Q: The target is the CinA C-terminal domain-containing protein from Duffyella gerundensis, possibly a single domain of it, and the binder is a 93-residue minibinder.

Target sequence: MDKALISLAEETAEKLKAAGVRLVIAESCTAGLTSQAMGATSGSADFFSCGVVSYTEDAKQRVLGVKAESLAQYTAVSQQVVSEMAEGIKALAQEAVGLAISGYAGPDDAEDGTPAGTIWFAWSLPNGGVVSERMLFKDEPERVIVQAASHALRRLGELLV

Starting binder sequence: SRRAKRRAAIDAIKKALKDGEPIPPKAVNIVLGAFLEFMADDDDSDEKKKERKELIEDYEELRKALAPYVDKDPPAKQLYENLTDEIEELNEL

Predicted complex (target, then binder):
């Protein structure tokens, strides 16, 4: 596993423990890498509760409660859908911090017009606030996924301080 | 070209607004993706300065076309706000 990602997971774990909350993660294109980084960190049960990979639109709806209207109006790689994913995983697993990642790593642009390497992030925080961001990572798909997982954990750590 | 793709997407959005049809999500993704692609290019050429100007022009045209619909159509309002933020960022370059 990427050494920088391991270090970010350790740093974010300390911040989750200091805040007394557990993280739950809804992933799509990162295919469980973010959850793997958190689960591989020592003492993971103290700060990490659940990770779900919802790769299809049907899975996003059935597992995370993403609305069909949101998928139709905004597509799967959008602020609306990723925010619903973050709130959905928080409700499903009943933890205080939700992280969602929805994007398209490439190599070709998505059929929905999304450029290859576009990733949406959402962080549903303990106070009920939702922060979301959109980034474009110009790299090979495997590197895009690592950068997305790394950004998700880095930004979570910043938002918990 | 990137601009031809963006122009076609803008035309599709404007047509949908005129016809009272839902704004096509693919066209929105193409338009908003153009900003991300522009910002990701690490190029400081005269060609990039021209591209910046063209992107602002295209975004301002679309924002103007969206303005009558922002109170009635949530996707139009969201796109209007996104374009406003991105025009501001482009002008600060």
């Amino acid at each position: 596993m990427d050494k920088a990602l391991i270090s970010l997971a350790e740093e974010t774990a300390e911040k989750l423990k200091a805040a007394g909350v557990r993280l739950v993660i809804a992933e799509s294109c990162t295919a469980g890498l973010t959850s793997q980084a958190m689960g591989a960190t020592s003492g993971s049960a103290d700060f990490f509760s659940c990770g779900v990979v919802s790769y299809t639109e049907d899975a996003k709806q059935r597992v995370l409660g993403v609305k069909a209207e949101s998928l139709a109006q905004y597509t799967a790689v959008s602020q609306q859908v990723v925010s619903e994913m973050a709130e959905g995983i928080k409700a499903l697993a009943q933890e205080a911090v939700g992280l969602a990642i929805s994007g398209y790593a490439g190599p070709d642009d998505a059929e929905d017009g999304t450029p290859a390497g576009t990733i949406w992030f959402a962080w549903s925080l303990p106070n009920g606030g939702v922060v979301s961001e959109r980034m474009l990572f110009k790299d090979e798909p495997e590197r895009v996924i690592v950068q997305a997982a790394s950004h998700a954990l880095r930004r979570l750590g910043e938002l918990l301080v | 070209s990137r601009r031809a793709k963006r122009r076609a997407a803008i035309d599709a959005i404007k047509k949908a607004l005129k016809d009272g049809e839902p704004i096509p999500p693919k066209a929105v993704n193409i338009v908003l993706g153009a900003f991300l692609e522009f910002m990701a290019d690490d190029d400081d050429s005269d060609e990039k300065k021209k591209e910046r100007k063209e992107l602002i022009e295209d975004y301002e045209e679309l924002r103007k076309a969206l303005a009558p619909y922002v109170d009635k159509d949530p996707p139009a309002k969201q796109l209007y706000e996104n374009l406003t933020d991105e025009i501001e960022e482009l002008n600060e370059l």

How does this design sit on the target?

A: All structures and binding effects here are computed, with none measured. The binder leans mainly on its second helix. There, Asn29 hydrogen bonds to target Thr75 and the backbone of target Asp112, both in loops, while Leu36 rests against the target's strand residues Arg134 and Leu136. From the binder's fourth helix, Pro75 and Gln78 meet target Tyr74, and Glu86 forms a salt bridge with target Arg134.

Q: Taking that as the parent sequence, what does Leu36Ser do to the leucine lying against target Arg134 and Leu136?

A: It brings a large predicted loss, and the variant cannot be placed reliably on the target. Serine is small and polar, so it probably leaves bare the nonpolar surface that leucine covers. Leu36 stays.

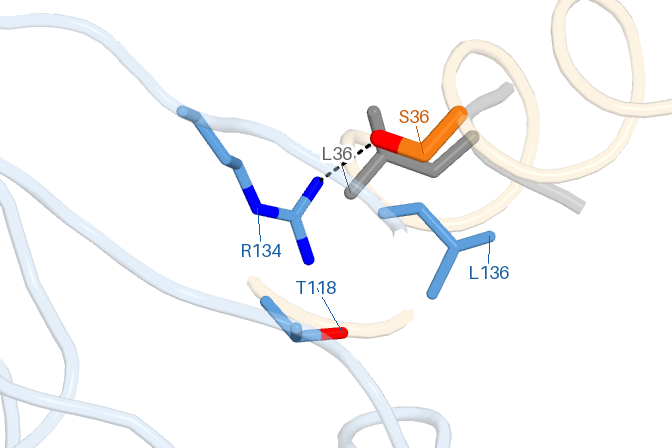
Leu36Ser, with the old side chain in gray, the new one in orange, and target Thr118, Arg134 and Leu136 in blue. Dashes in these pictures mark polar contacts in a single prediction; a bond that most other predictions lack is treated as absent in the text.

Q: Binder Glu37, in the second helix, touches target Pro115 and sits near the like charge of target Asp109. What about Glu37Arg?

A: It is predicted to be neutral, so the parent sequence stays. Arginine keeps the proline contact and forms a salt bridge with Asp109. Elsewhere, binder Leu36 reaches target Thr118, while binder Pro25 leaves target Gln73. A charge pair on a loop may be worth little if water competes for it.

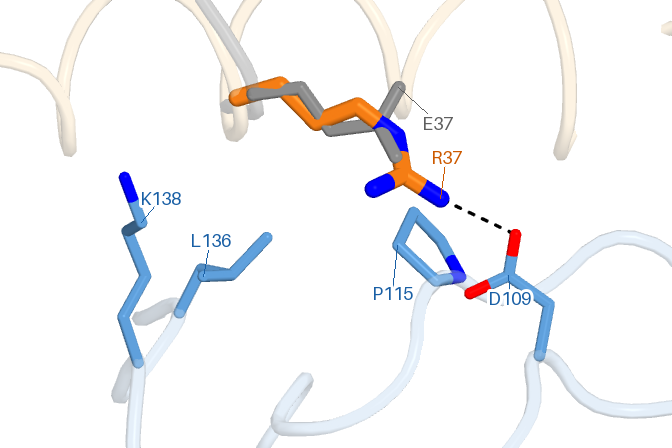
Glu37Arg beside target Asp109, Pro115, Leu136 and Lys138.

Q: On the same helix, Leu32 only grazes target Arg134. How does Leu32Glu fare?

A: This variant is predicted to bind more tightly and becomes the parent sequence. Glutamate forms a salt bridge with Arg134, apparently turning a marginal nonpolar contact into a useful attraction.

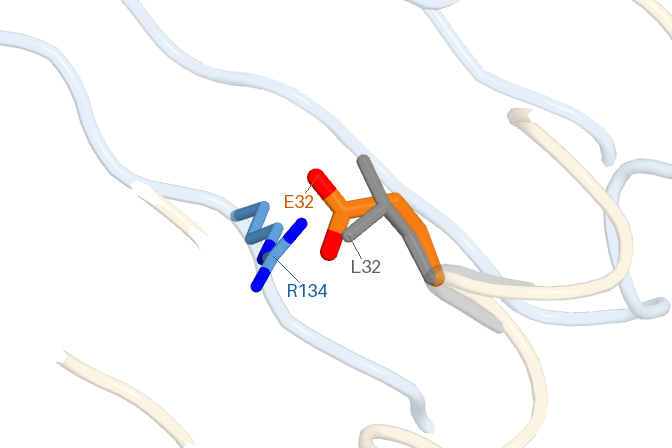
Leu32Glu beside target Arg134.

Q: And if Glu32Lys reverses the charge facing target Arg134?

A: That is predicted to be very harmful, and Glu32 stays. Lysine puts a positive charge next to the arginine, so repulsion likely replaces attraction.

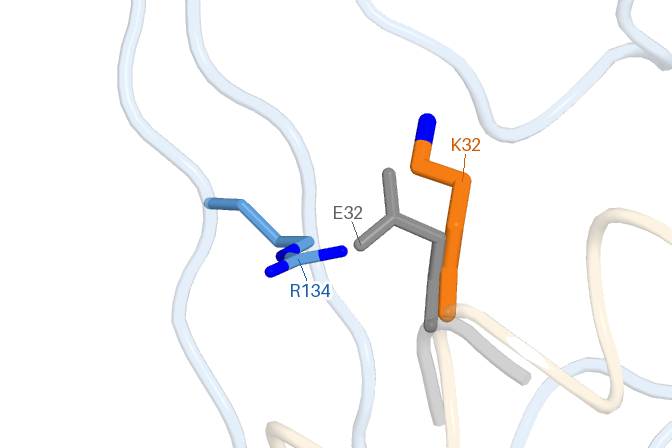
Glu32Lys beside target Arg134.

Q: Asn82, in the binder's fourth helix, has no consistent contact with the target. What does Asn82Gln do?

A: It is predicted to be harmless but no help, and is not kept. The longer amide just brushes target Arg134, perhaps too lightly to matter. Binder Gln78 regains its starting contact with target Tyr74, while binder Ala40 loses target Leu136.

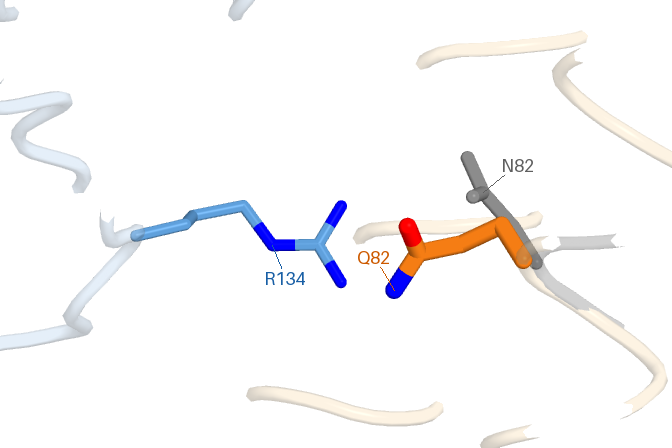
Asn82Gln near target Arg134.

Q: In the second helix, Leu36 meets target Arg134 and Leu136, and Ala40 meets target Leu136 and Lys138. What about Leu36Ile with Ala40Val?

A: The pair is predicted to impair binding severely and is dropped. Both positions keep their partners, so the contacts do not explain it. Isoleucine and valine branch close to the backbone, which may suit this helix poorly, but neither mutation can be blamed individually.

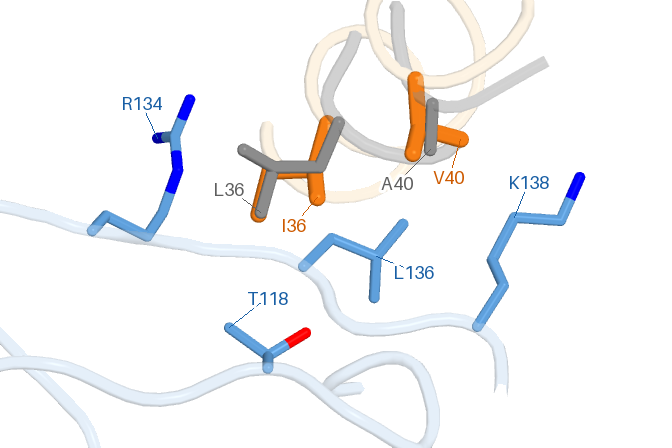
Leu36Ile and Ala40Val with target Thr118, Arg134, Leu136 and Lys138.

Q: Nearby, binder Gly33 lightly touches target Pro115, and binder Phe35 skims target Arg134. What happens with Gly33Leu plus Phe35Asn?

A: The predicted loss is large, leaving the parent sequence unchanged. No dependable binding arrangement emerges. Leucine might crowd the target loop, or removing the aromatic ring might weaken the binder's own packing.

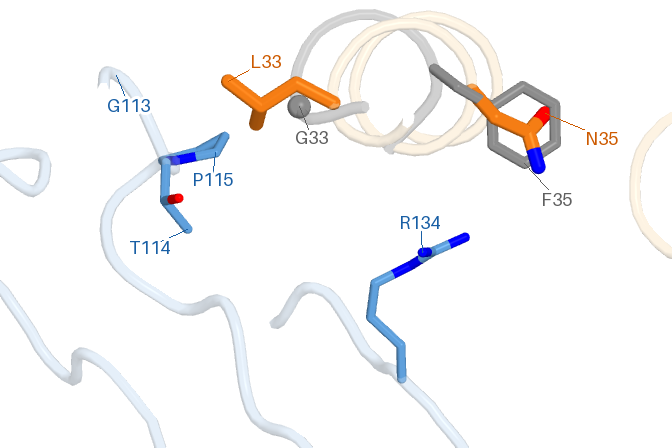
Gly33Leu and Phe35Asn with target Gly113, Thr114, Pro115 and Arg134.

Q: Earlier in that helix, Lys26 lies against target Asp112, and Ile30 now only grazes target Gly113. How do Lys26Arg and Ile30Glu do together?

A: The variant is predicted to bind far more weakly and is set aside. Arg26 keeps the Asp112 contact and adds a hydrogen bond to the backbone of target Glu111, Glu30 still grazes Gly113, and binder Gln78 gains target Tyr74. Those contacts give no clear cause. One possibility is that glutamate is unwelcome beside this acidic loop.

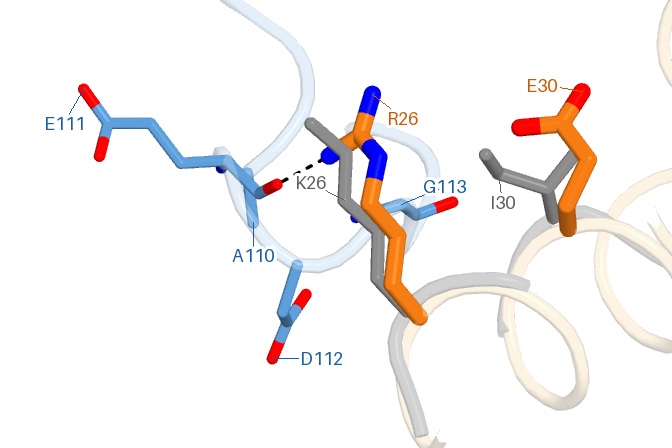
Lys26Arg and Ile30Glu with target Ala110, Glu111, Asp112 and Gly113.

Q: Binder Asn29 currently hydrogen bonds to target Thr75, Thr114 and the Asp112 backbone, and touches Gly113. Binder Glu37 still sits by target Asp109 and Pro115. What of Asn29Thr with Glu37Asp?

A: Together they are predicted to be strongly deleterious, and neither is kept. The binder's placement becomes uncertain. Threonine probably cannot reproduce the amide's hydrogen bonds, although the shorter acid at position 37 could contribute too.

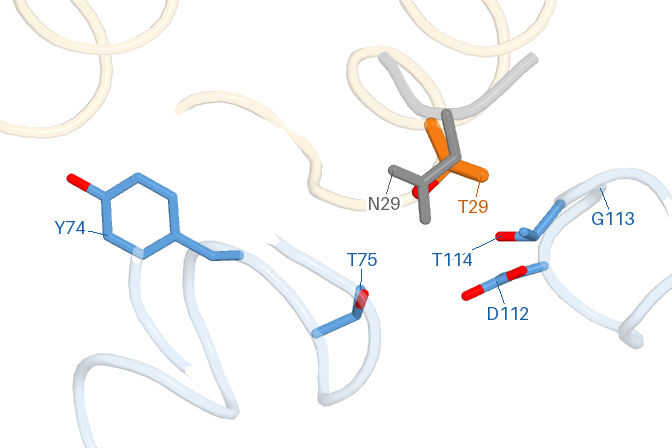
Asn29Thr among target Tyr74, Thr75, Asp112, Gly113 and Thr114.

Q: Suppose Lys26His, at the contact with target Asp112, accompanies Leu36Ile, at the contact with target Arg134 and Leu136?

A: A large predicted loss follows, with no trustworthy pose, so the parent sequence stands. Both variants containing Ile36 fare badly, which casts suspicion on its shape, but each carries another mutation that could be responsible.

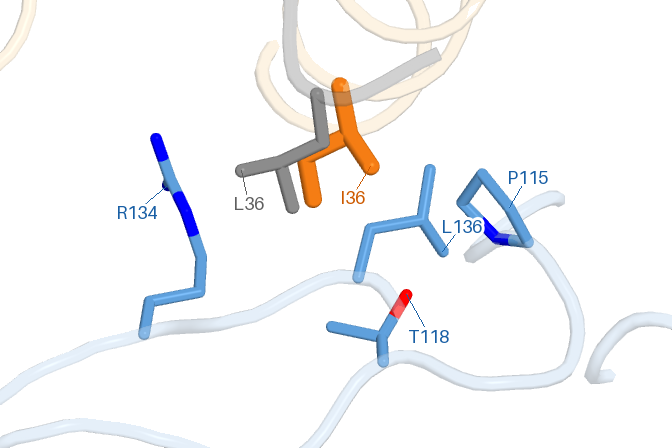
Leu36Ile with target Pro115, Thr118, Arg134 and Leu136.

Q: Pro25, early in the second helix, rests on target Gln73, and binder Glu32 pairs with target Arg134. What do Pro25Gln and Glu32Trp do?

A: They are predicted to impair binding greatly and are discarded. The complex is too uncertain to read contacts from. Tryptophan is bulky and cannot make the salt bridge, while replacing proline may alter the start of the helix; either could matter.

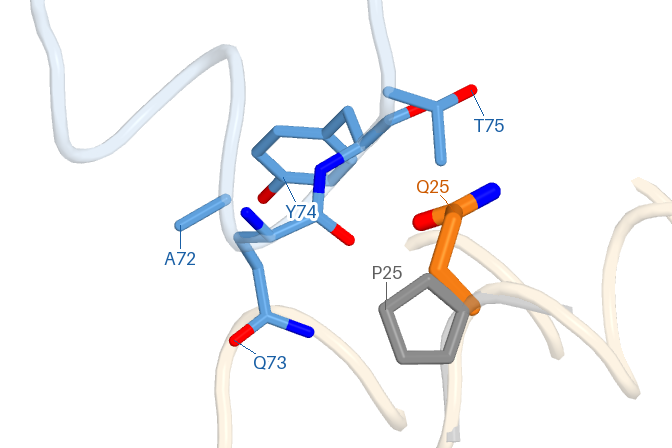
Pro25Gln, with the variant overlaid on the earlier design's pose, near target Ala72, Gln73, Tyr74 and Thr75.

Q: What about Asn29Phe alone, replacing the amide that bonds to target Thr75, Thr114 and Asp112?

A: It is predicted to be highly deleterious, so Asn29 remains. The binder finds no convincing position. A phenyl ring cannot supply those hydrogen bonds and may be too large for the space between the loops.

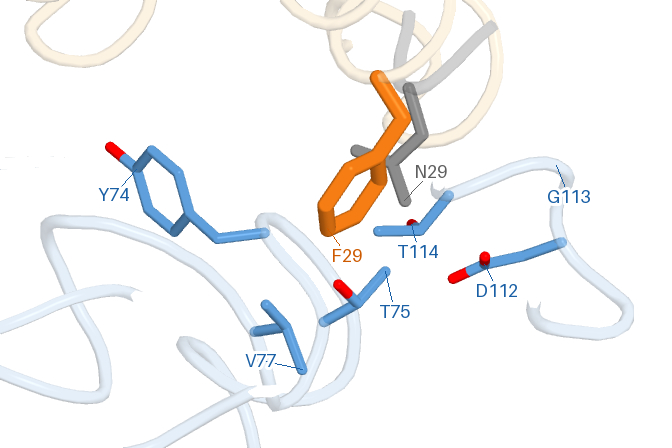
Asn29Phe among target Tyr74, Thr75, Val77, Asp112, Gly113 and Thr114.

Q: In the fourth helix, Asn82 lacks a steady partner and Glu86 forms a salt bridge with target Arg134. How does Asn82Gln combined with Glu86Asp fare?

A: This is a predicted gain, and both mutations join Glu32 in the parent sequence. Asp86 keeps the salt bridge and Gln82 settles against Arg134, although binder Glu32 loses its own bridge to that arginine. Binder Lys5 now pairs with target Asp109, Ile30 meets target Gly113 and Gln78 meets target Tyr74, while Ala40 leaves target Lys138.

Since Asn82Gln alone is predicted to be neutral, Glu86Asp appears to matter, either by itself or in concert with it. The shorter acid may let the binder seat a little differently.

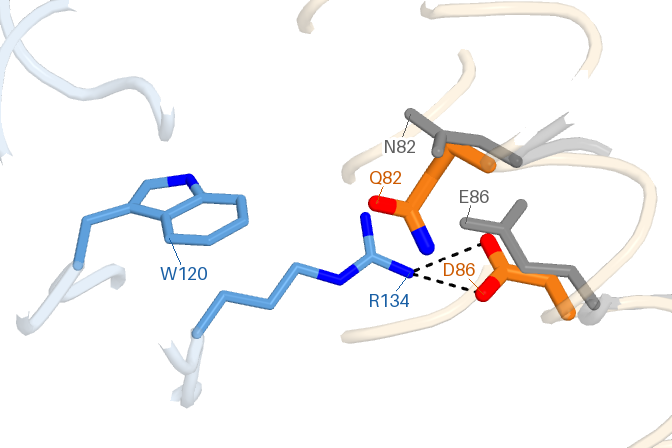
Glu86Asp and Asn82Gln with target Trp120 and Arg134.

Q: In this parent sequence, binder Asn29 still bonds to target Thr75, Thr114 and the Asp112 backbone, and lies against Gly113. What does Asn29Gly do?

A: The mutation is predicted to be very harmful and is not kept. The binder has no well-defined place on the target. Glycine cannot crowd anything, so the missing hydrogen bonds are a likely cause, as with phenylalanine. It may also loosen the helix.

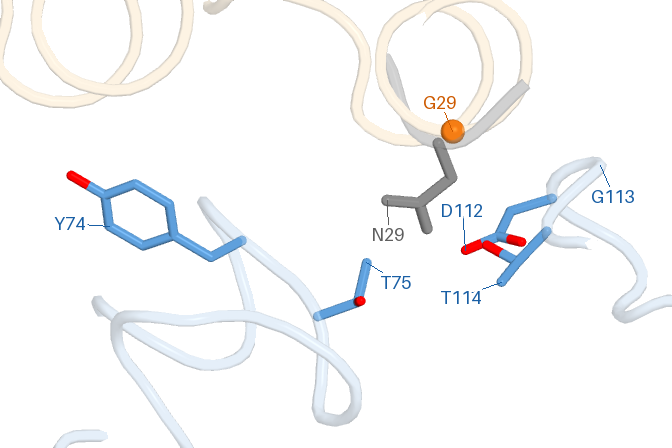
Asn29Gly among target Tyr74, Thr75, Asp112, Gly113 and Thr114.

Q: Binder Glu32 now only brushes target Arg134, while binder Leu36 still covers target Arg134 and Leu136. What about Glu32Ala with Leu36Glu?

A: Binding is predicted to be much weaker, and the pair is not adopted. No reliable pose is found. An acid near arginine might seem attractive, but the serine variant suggests that position 36 needs nonpolar bulk, perhaps in leucine's particular shape. The alanine's share cannot be separated out.

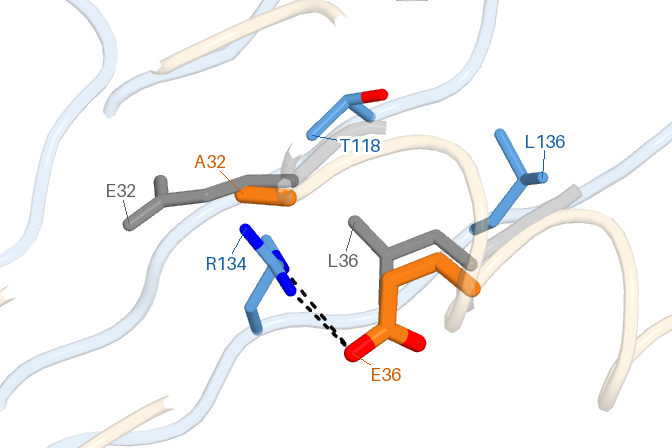
Leu36Glu and Glu32Ala with target Thr118, Arg134 and Leu136.

Q: Binder Glu37 remains against target Pro115 and close to target Asp109. How does Glu37Arg fare in the current parent sequence?

A: Once more it is predicted to be neutral, and Glu37 stays. Arg37 keeps the proline contact and pairs with Asp109, but binder Lys5 loses its bridge to that aspartate, so one charge pair may simply replace another. Binder Glu32 regains its bridge to target Arg134, binder Pro25 shifts from target Gln73 to Thr75, and binder Arg2 moves away from target Lys138, all without a net predicted gain.

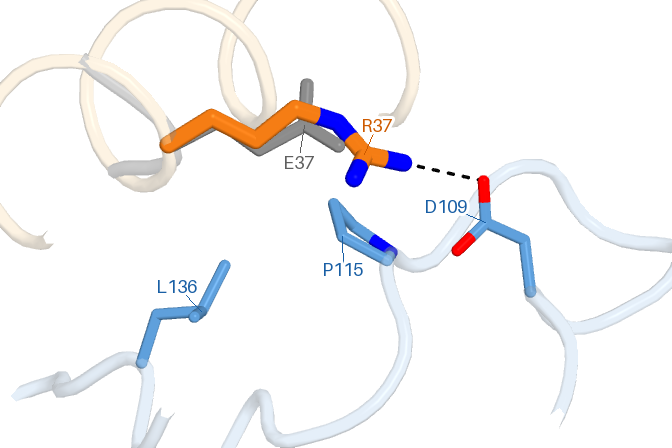
Glu37Arg beside target Asp109, Pro115 and Leu136.

Q: Phe35, in the binder's second helix, makes only a glancing contact with target Arg134. What does Phe35Leu do?

A: It gives a large predicted loss, so Phe35 is retained. Leucine skims the arginine much as before. Binder Asn29 loses its hydrogen bond to target Thr114, although Glu32 recovers its bridge to target Arg134 and Ala40 its contact with target Lys138. The contacts at position 35 do not explain the loss; the ring may support the binder's own packing and so help position the helix.

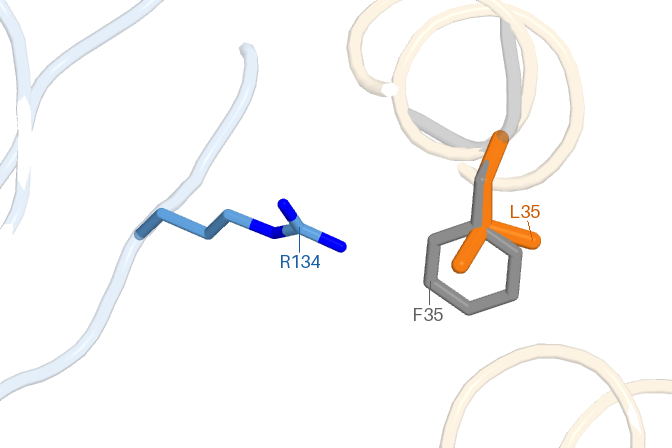
Phe35Leu near target Arg134.

Q: Which design comes out best overall?

A: The one carrying Leu32Glu, Asn82Gln and Glu86Asp. It is predicted to bind far more tightly than the starting design, and its interface is modelled with confidence.

Final binder sequence: SRRAKRRAAIDAIKKALKDGEPIPPKAVNIVEGAFLEFMADDDDSDEKKKERKELIEDYEELRKALAPYVDKDPPAKQLYEQLTDDIEELNEL

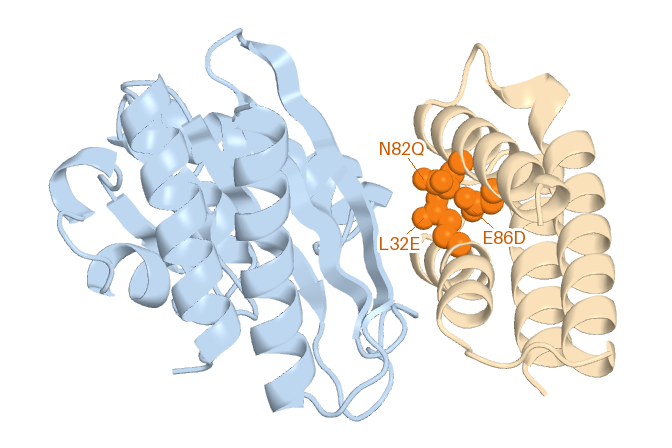
The whole final complex, with the target in pale blue, the binder in pale orange, and the side chains of Glu32, Gln82 and Asp86 as orange spheres.

Q: What does this target want from a binder?

A: The predictions favor two anchors on the binder's second helix. One is asparagine at position 29, whose amide bonds to target Thr75, Thr114 and the Asp112 backbone. The other is leucine at position 36, covering target Arg134 and Leu136. Every variant that replaces either shows a large predicted loss. Phenylalanine at position 35 is also favored, despite its slight contact with the target.

Around target Arg134, the predictions favor acidic and polar partners: glutamate at binder position 32, and aspartate at 86 together with glutamine at 82. They disfavor lysine at 32, while arginine at 37 adds a salt bridge with no predicted benefit. More tentatively, since the evidence comes from paired mutations, they argue against bulky side chains at 32 or 33, an acid at 30, and branching near the backbone at 36 or 40.